The surface this binder covered was a helical stretch and its neighbouring loops, where greasy side chains lay among charged and polar ones. It belonged to a bacterial carrier domain-containing protein, and the binder was a 92-residue miniprotein. Every structure and binding outcome here was a computer prediction, and none came from an experiment.

Here was the target: MRPQSEDELADLIINWVRENKQTNGSTPVAINRETDLLKSGLLDSFGFIDLIVFIESHNGFKVELTDVDPEEFSVVRGLSRIVMRNHE

And here was the starting binder: SILAPLFFFMKPENSGALVRPEKDGKGKLYVITDDAKLYAADVSLDDYKTADAFIDAVMKVLGVKDKSEIKLDDDNGFYYYDDDGNKYRYNN

Modelled complex:
Amino acid sequence: MRPQSEDELADLIINWVRENKQTNGSTPVAINRETDLLKSGLLDSFGFIDLIVFIESHNGFKVELTDVDPEEFSVVRGLSRIVMRNHE
Amino acid sequence: SILAPLFFFMKPENSGALVRPEKDGKGKLYVITDDAKLYAADVSLDDYKTADAFIDAVMKVLGVKDKSEIKLDDDNGFYYYDDDGNKYRYNN
């Protein structure tokens, strides 16, 4: 189902990262809307690009990264906001 | 036929790149680093039709003058995605 809000997209992103990130069997790393996916080391740049493509394929619109806040584009909440603003 | 934007993975391991085609032979190049920096530039289709042209475009965006600082390896060459999001590798 195509996400209709920032919160739904944020949940989609979080679930995707959990499915594509293997923990080493210790305490699971908490991933929430304030998590920076790159600075935390959860994704490298390759993995972040894979996430962008997943978002485009899943909700059927292009992710525009022009004029984005460089401190927010890799944070779950910030990425969700960027994606949804180009839809509304 | 190409089903998705051409993607390019680079060395050093702290960066990756995405080309988004637009109309009339134009596109947007994004370079993303592991330390969460984003670089963007307007490009023409010639800048992403071949590996050499793509590397030249990335060098301009990053301000790099030596091609050896940007290097494809066998595992991180060109990729494309189909409409379902499946990842396929281009060979050089």
């Amino acid at each position: 189902m195509r996400p209709q809000s920032e919160d739904e997209l944020a949940d989609l992103i979080i679930n995707w990262v959990r499915e594509n990130k293997q923990t080493n069997g210790s305490t699971p790393v908490a991933i929430n809307r304030e998590t920076d996916l790159l600075k935390s080391g959860l994704l490298d740049s390759f993995g972040f690009i894979d996430l962008i493509v997943f978002i485009e394929s899943h909700n059927g619109f292009k992710v525009e990264l022009t004029d984005v806040d460089p401190e927010e584009f890799s944070v779950v909440r910030g990425l969700s906001r960027i994606v949804m603003r180009n839809h509304e | 036929s190409i089903l998705a934007p051409l993607f390019f993975f680079m060395k050093p391991e702290n960066s990756g790149a995405l080309v988004r085609p637009e109309k009339d032979g134009k596109g947007k190049l994004y370079v993303i680093t592991d330390d969460a920096k984003l670089y963007a530039a307007d490009v023409s289709l010639d800048d992403y039709k071949t590996a050499d042209a793509f590397i030249d475009a990335v060098m301009k965006v990053l301000g790099v003058k030596d091609k050896s600082e940007i290097k494809l390896d066998d595992d991180n060459g060109f990729y494309y995605y189909d409409d379902d999001g499946n990842k396929y590798r281009y060979n050089n």

Let's get our bearings. The target offered hydrophobic F46, F48, I49, L65 and F73, acidic D50 and E56, and the hydroxyls of S45 and T66. The binder met them mostly with its strands. In each round, we compared a set of swaps with the baseline, the best design up to then.

## Round 1: M10K, R20Q

As for M10K with R20Q, the binder ended up with weaker predicted binding. Its loop residue M10 had no stable contact, but R20, on the second strand, had formed a salt bridge with target E56 and a hydrogen bond to the V63 backbone. Glutamine gave up that charge. The variant could not be placed reliably, though, so we couldn't blame either swap.

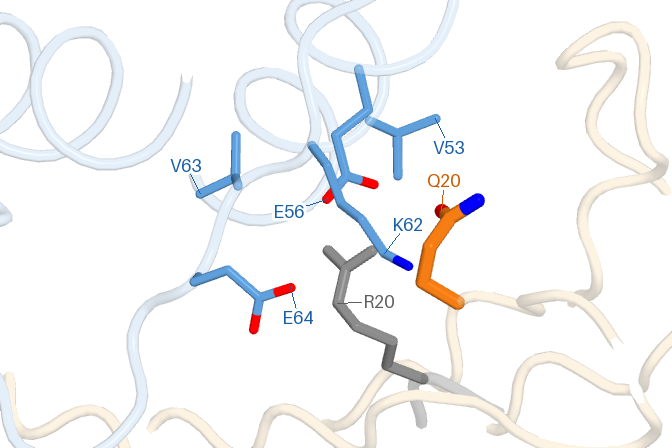
R20Q near target E56, K62 and V63, with the old side chain gray, the new one orange and target residues blue. Dashes in these pictures mark polar contacts in a single prediction; only those that persist from model to model count as bonds in the text.

## Round 2: R20H, D34H

With R20H and D34H, the binder was predicted to grip far worse, and its position became uncertain. Its loop residue D34 had hydrogen-bonded to both the side chain and backbone of target S45. A bulky ring might have fitted poorly there, and histidine at 20 might have fallen short of target E56.

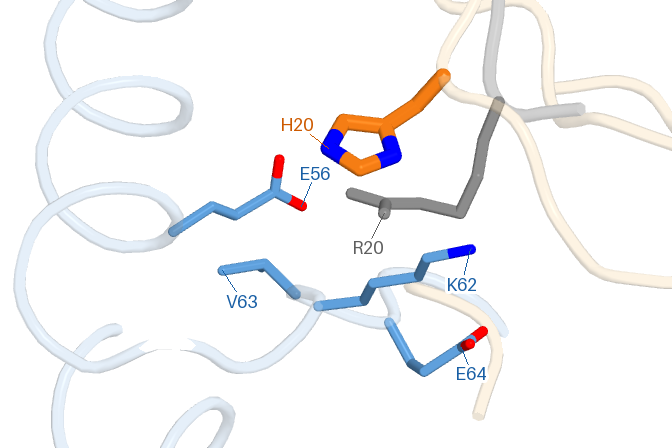
R20H, laid onto the earlier pose, near target E56, K62 and V63.

## Round 3: P5V, R20Q, G25D

When the binder took on P5V, R20Q and G25D, the result was a large loss of predicted binding. Neither its first-strand P5 nor its loop G25 had held a steady contact. Proline and glycine both shape a backbone, so the cost may have been structural, but no dependable complex emerged to tell us.

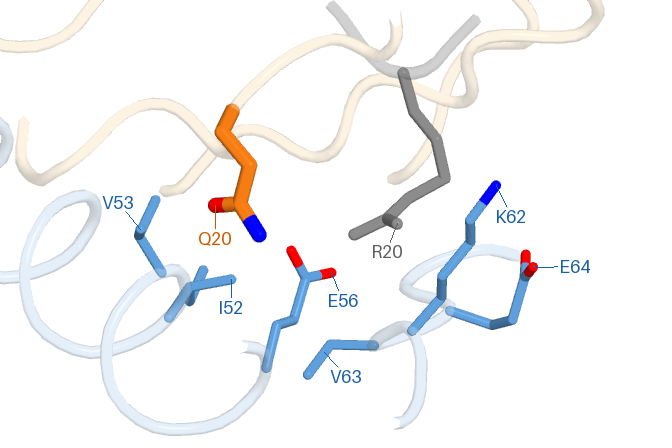
R20Q, overlaid on the earlier pose, beside target E56, K62 and V63.

## Round 4: R20H, K37D

The R20H, K37D variant was expected to bind far more weakly than the baseline. Binder K37, on the fourth strand, had only grazed target F73, and aspartate reversed its charge. With no trustworthy pose, the shortened side chain at 20 remained a suspect too.

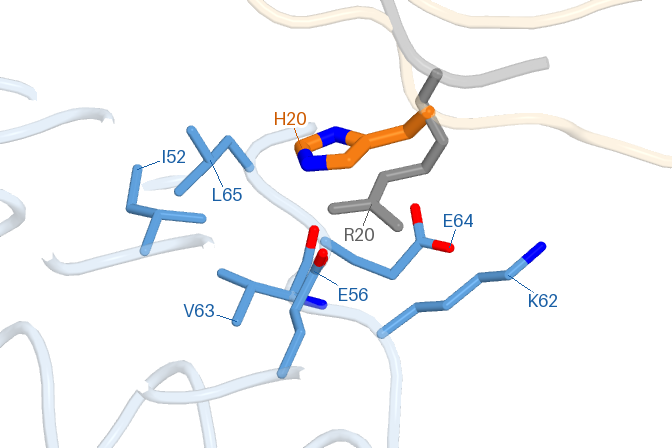
R20H, set on the earlier pose, with target E56, K62 and V63.

## Round 5: A17R, A36S

Once A17R and A36S were introduced, the computed verdict was severe impairment, with no settled pose. Binder A17 had brushed target I49, while A36 had rested against target L38 and K39. Both swaps put polar groups near greasy surface, a plausible cost, and arginine added considerable bulk.

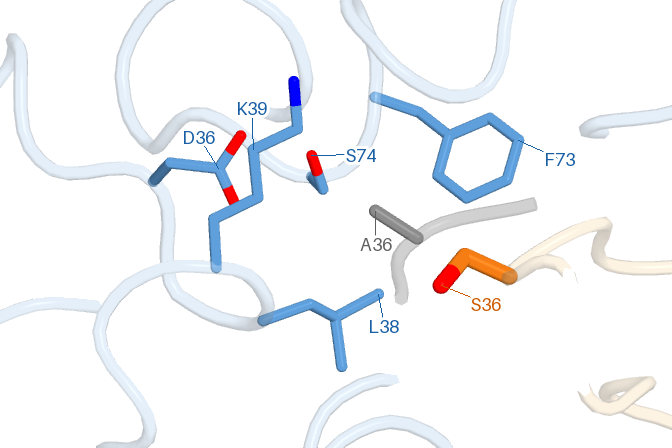
A36S beside target L38, K39 and F73.

## Round 6: P21F, K37Y

When P21F and K37Y went ahead, the baseline was predicted to be much the better binder. Binder P21, on the second strand, had no lasting contact, and K37 had hardly any. The new aromatic rings came with no credible docking, and those sparse contacts didn't explain the loss.

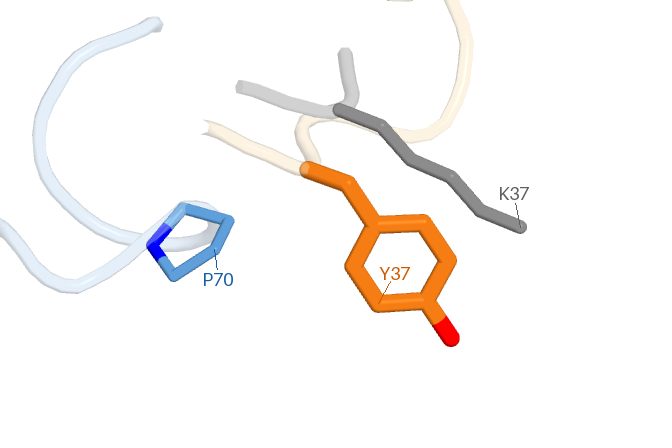
K37Y with target P70.

## Round 7: F7K, R20Q

As for F7K with R20Q, predicted binding ended up better, and this pair became the baseline. On the binder's first strand, F7 had leaned on target I49, whereas K7 lay against F46. Lysine's long hydrocarbon stem can do that while keeping its charge in water.

Binder Q20 traded the salt bridge for a hydrogen bond to target E56 and kept the bond to the V63 backbone. It also still touched target K62, now without a positive charge beside a positive charge, which may have helped. But R20Q had appeared in two losing rounds, so the credit belonged to the pair.

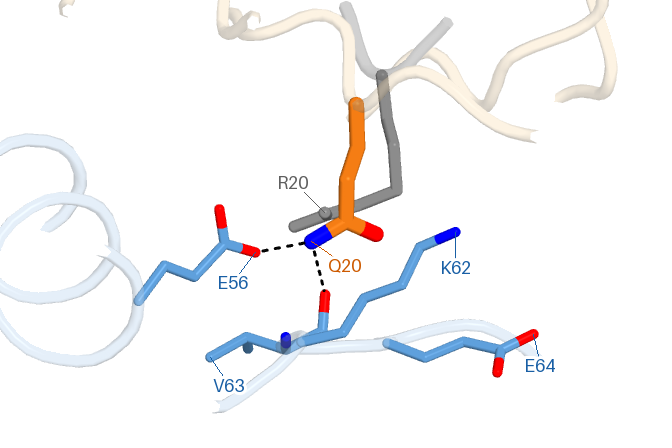
R20Q among target E56, K62, V63 and E64.

## Round 8: S15E, I32V, K37M

With S15E, I32V and K37M, the modelled grip was far worse and the placement unreliable. Binder I32, on the third strand, had nestled against target F48 and F73, and the smaller valine may have left a gap. Binder S15 had skimmed target S45 and F46, where glutamate could have been awkward. K37M altered only a glancing contact.

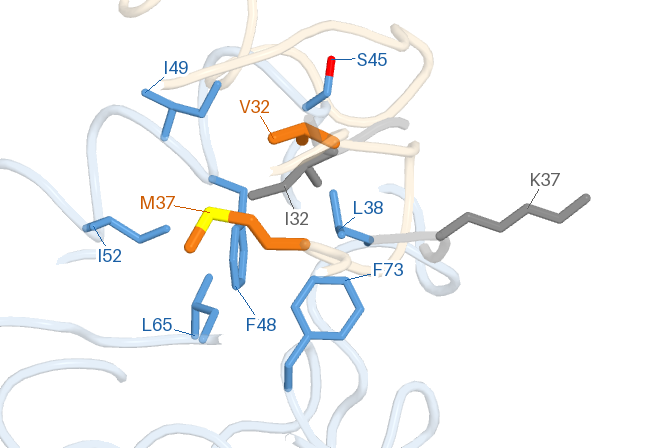
I32V and K37M, laid onto the earlier pose, near target F48, L65 and F73.

## Round 9: Q20K, E69D

Taking on Q20K and E69D brought a large predicted loss of binding, with no convincing pose. Binder E69 sat in a loop without steady target contact. Lysine at 20 restored a positive charge near target K62, and its single amino group might have bridged E56 and the V63 backbone less well than glutamine or arginine had.

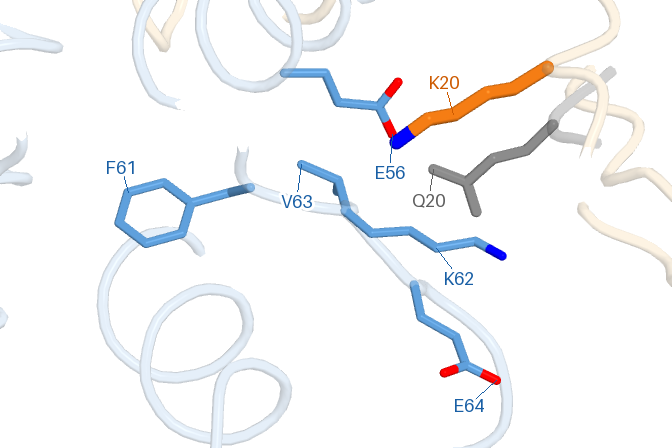
Q20K, overlaid on the earlier pose, near target E56, K62 and V63.

## Round 10: P5V, D73E

We would have expected the P5V, D73E variant, from its prediction, to bind far more weakly. In this baseline, binder P5 rested on target I49, and the binder's loop residue D73 just reached target F46. Valine kept the greasiness and glutamate kept the charge, so the contacts offered little explanation, particularly with the pose unresolved.

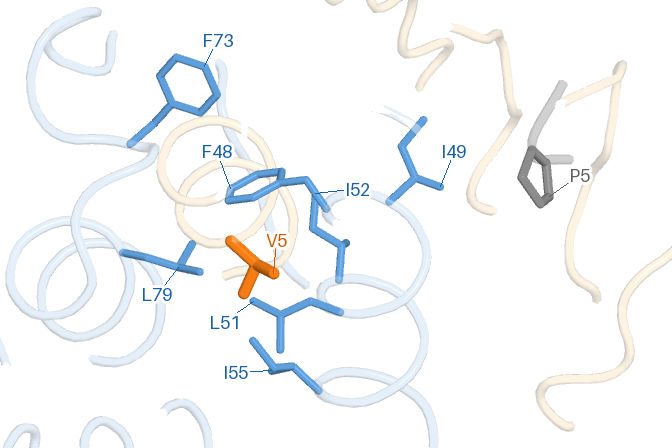
P5V, set on the earlier pose, near target F48, I49 and I52.

## Round 11: K37Y, L38Y

With K37Y and L38Y introduced, the predicted verdict was heavy impairment. The binder's L38, on the fourth strand, had sat against target L65 and F73. Tyrosine brought bulk and a hydroxyl to that oily patch and may have crowded it, although the pose was uncertain and position 37 had changed too.

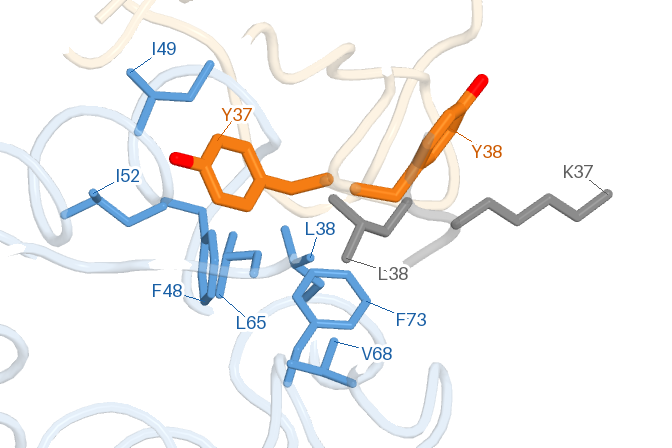
K37Y and L38Y, laid onto the earlier pose, near target L65, V68 and F73.

## Round 12: P5V, A40E, F78Y

After P5V, A40E and F78Y went in, the baseline remained far ahead in predicted binding. Binder A40, on the fourth strand, had lightly touched target T66, and fifth-strand F78 had no regular partner. Only P5 had been properly seated, on target I49. The variant found no reliable pose, and the contacts left the reason open.

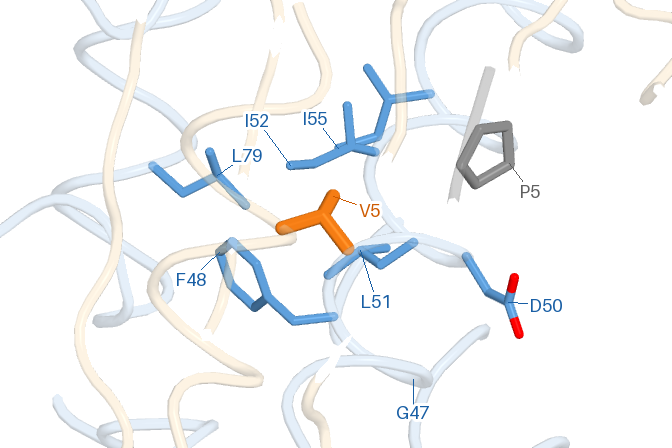
P5V, overlaid on the earlier pose, with target F48, D50 and I52.

## Round 13: P5V, K26D, A40E

As for P5V, K26D and A40E, the binder ended up binding far worse in the prediction, again without a clear placement. Its third-strand K26 had no steady contact. Added acid might have been unwelcome near an acidic target, but nothing separated that idea from the effect of the valine.

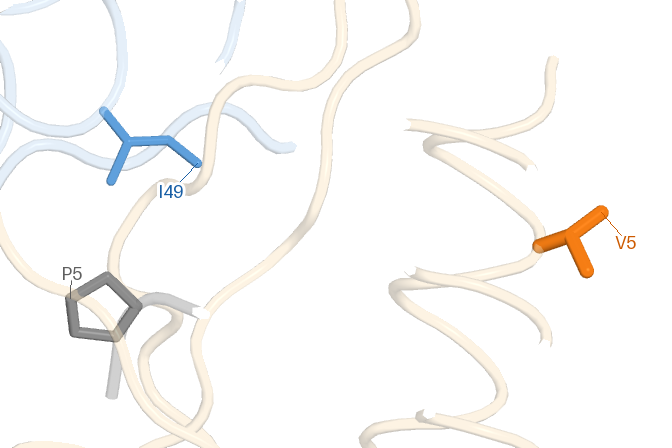
P5V, set on the earlier pose, beside target I49.

## Round 14: D73R, Y81F

With D73R and Y81F, the predicted grip was far worse and the pose doubtful. Binder Y81, on the fifth strand, had touched target V53 and hydrogen-bonded to D50, and phenylalanine lacked the hydroxyl for that bond. Meanwhile, D73R reversed a binder charge beside target F46. Either could have mattered.

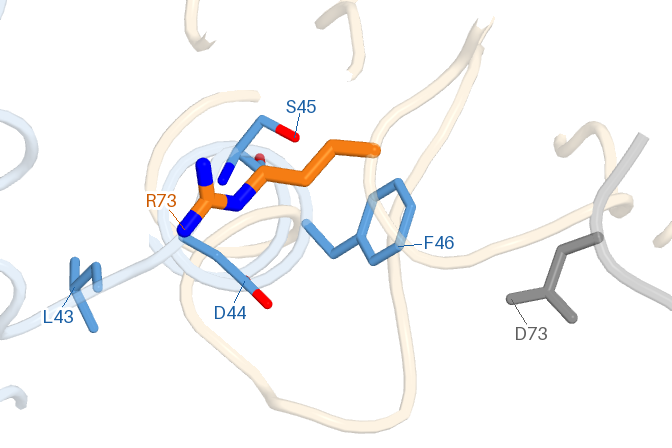
D73R, laid onto the earlier pose, near target D44, S45 and F46.

## Round 15: K28R, A36D, Y81E, G85A

When the binder took on K28R, A36D, Y81E and G85A, predicted binding fell sharply, and no firm pose remained. Binder K28 and G85 had merely brushed target T66 and S57, respectively. The acids looked more suspect: position 36 faced the target's greasy L38, and position 81 faced D50, whose charge could repel glutamate.

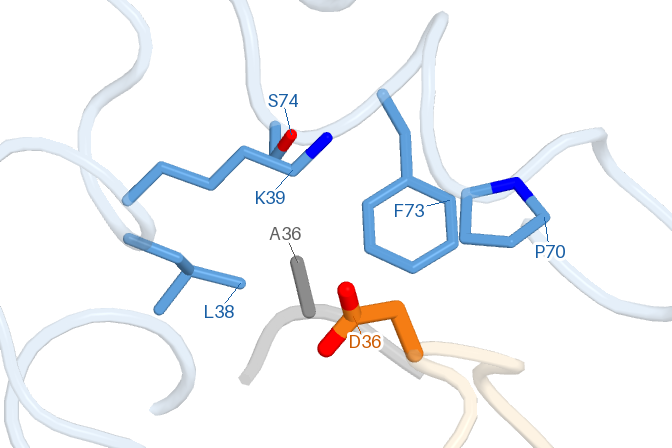
A36D near target L38, K39 and F73.

## Round 16: D35S, A40E, T50S

The D35S, A40E, T50S variant was expected to bind more tightly, and it became the baseline. The changed residues themselves showed little. Binder S35 still grazed target K39, E40 skimmed target L65, T66 and D67, and loop position 50 still had no steady contact.

The action was elsewhere. Binder K7 gained a salt bridge to target D50, the N14 backbone bonded to target S45, and P5 took over from L3 against target V53. Binder Y81 lost its bond to D50. That suggested a subtle reseating, which we couldn't assign to any one swap.

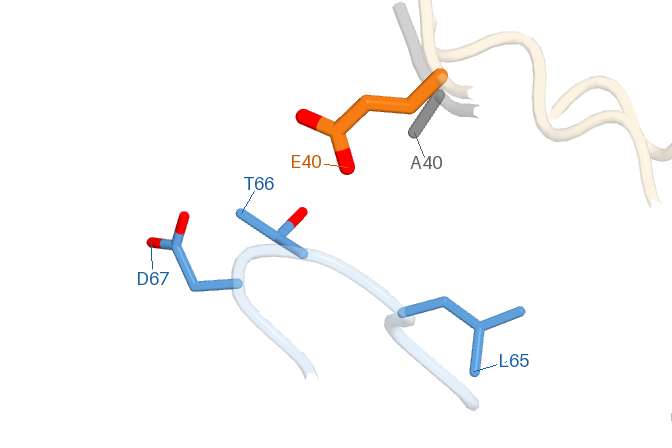
A40E beside target L65, T66 and D67.

## Round 17: P5V, F9R, P21R, F78Y

Once P5V, F9R, P21R and F78Y were introduced, the computed verdict was improvement, and all four were carried forward. Binder position 5 shifted from target V53 to I49, a natural partner for valine. In a binder loop, R9 lay against target F46 as F9 had, perhaps helped by arginine's affinity for aromatic rings. Neither R21 nor Y78 held a steady contact.

Elsewhere, binder E40 gained a hydrogen bond to target T66 and binder D73 settled against F46, while Y81 left target S57. Notice that P5V had featured in four losing rounds, so its value probably depended on its company.

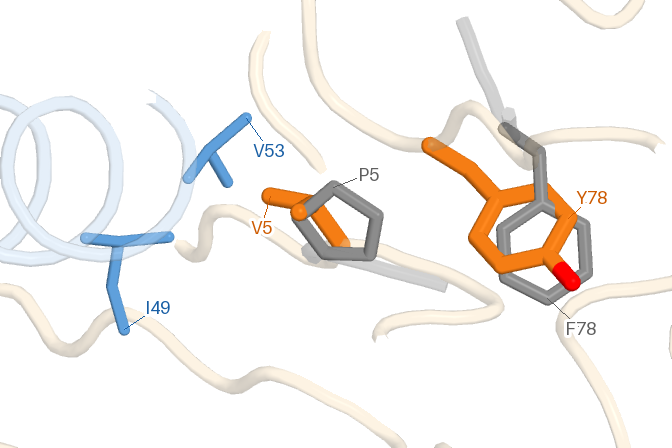
P5V and F78Y with target I49 and V53.

## Round 18: A36V, L38F

When A36V and L38F went ahead, the baseline stayed the better predicted binder. Binder V36 kept alanine's partners, target L38 and K39. Binder F38 kept target L65 and F73 and also reached V68 and P70.

So why the loss? The binder's G16 backbone let go of target S45, Y30 lost its hydrogen bonds to target T66 and the L65 backbone, and E40 came close to the like-charged target D67. The extra bulk seemed to have bought packing at the price of polar fit.

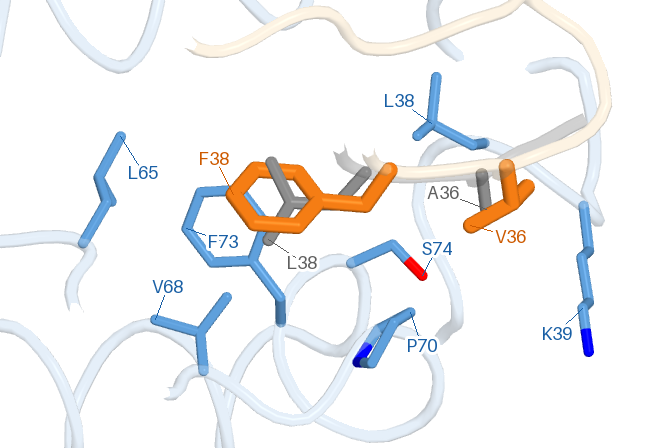
A36V and L38F among target L38, K39, L65, V68, P70 and F73.

## What the target wanted

The best design came from round 17, with a confidently modelled interface and far better predicted binding than the start. It carried P5V, F7K, F9R, R20Q, P21R, D35S, A40E, T50S and F78Y.

Here was its sequence: SILAVLKFRMKPENSGALVQREKDGKGKLYVITDSAKLYEADVSLDDYKSADAFIDAVMKVLGVKDKSEIKLDDDNGYYYYDDDGNKYRYNN

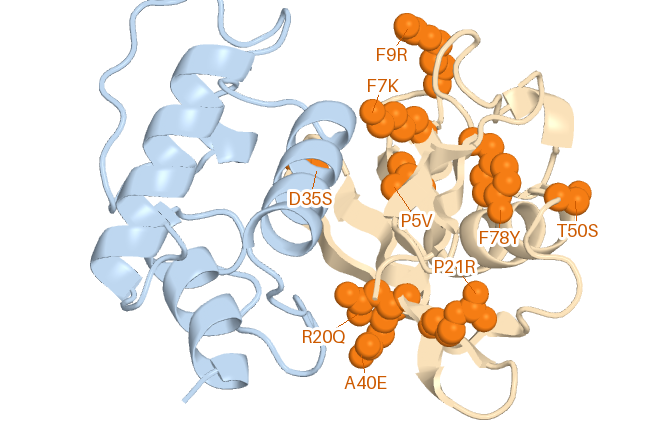
The final complex, with the target pale blue, the binder pale orange and side chains that differ from the start as orange spheres.

So what did the predictions favor? First came moderately sized hydrophobic side chains: binder I2, V5 and L18 over the target's I49, I52 and V53 patch, I32 and L38 around target F48, L65 and F73, and a small A36 against target L38 and K39.

Next came well-placed polar partners. Binder D34 and the backbones of N14 and G16 held target S45. A neutral Q20 linked target E56 with the V63 backbone, while binder Y30 and E40 bonded to T66. Long, basic K7 and R9 covered target F46, and K7 joined binder Y79 in engaging D50.

The predictions leaned against added bulk at binder positions 36 and 38, polar residues at 36, histidine or lysine at 20, and acid facing target D50. Those cautions were inferences from swaps made in combination. Above all, the predictions favored packing that left the surrounding hydrogen bonds intact.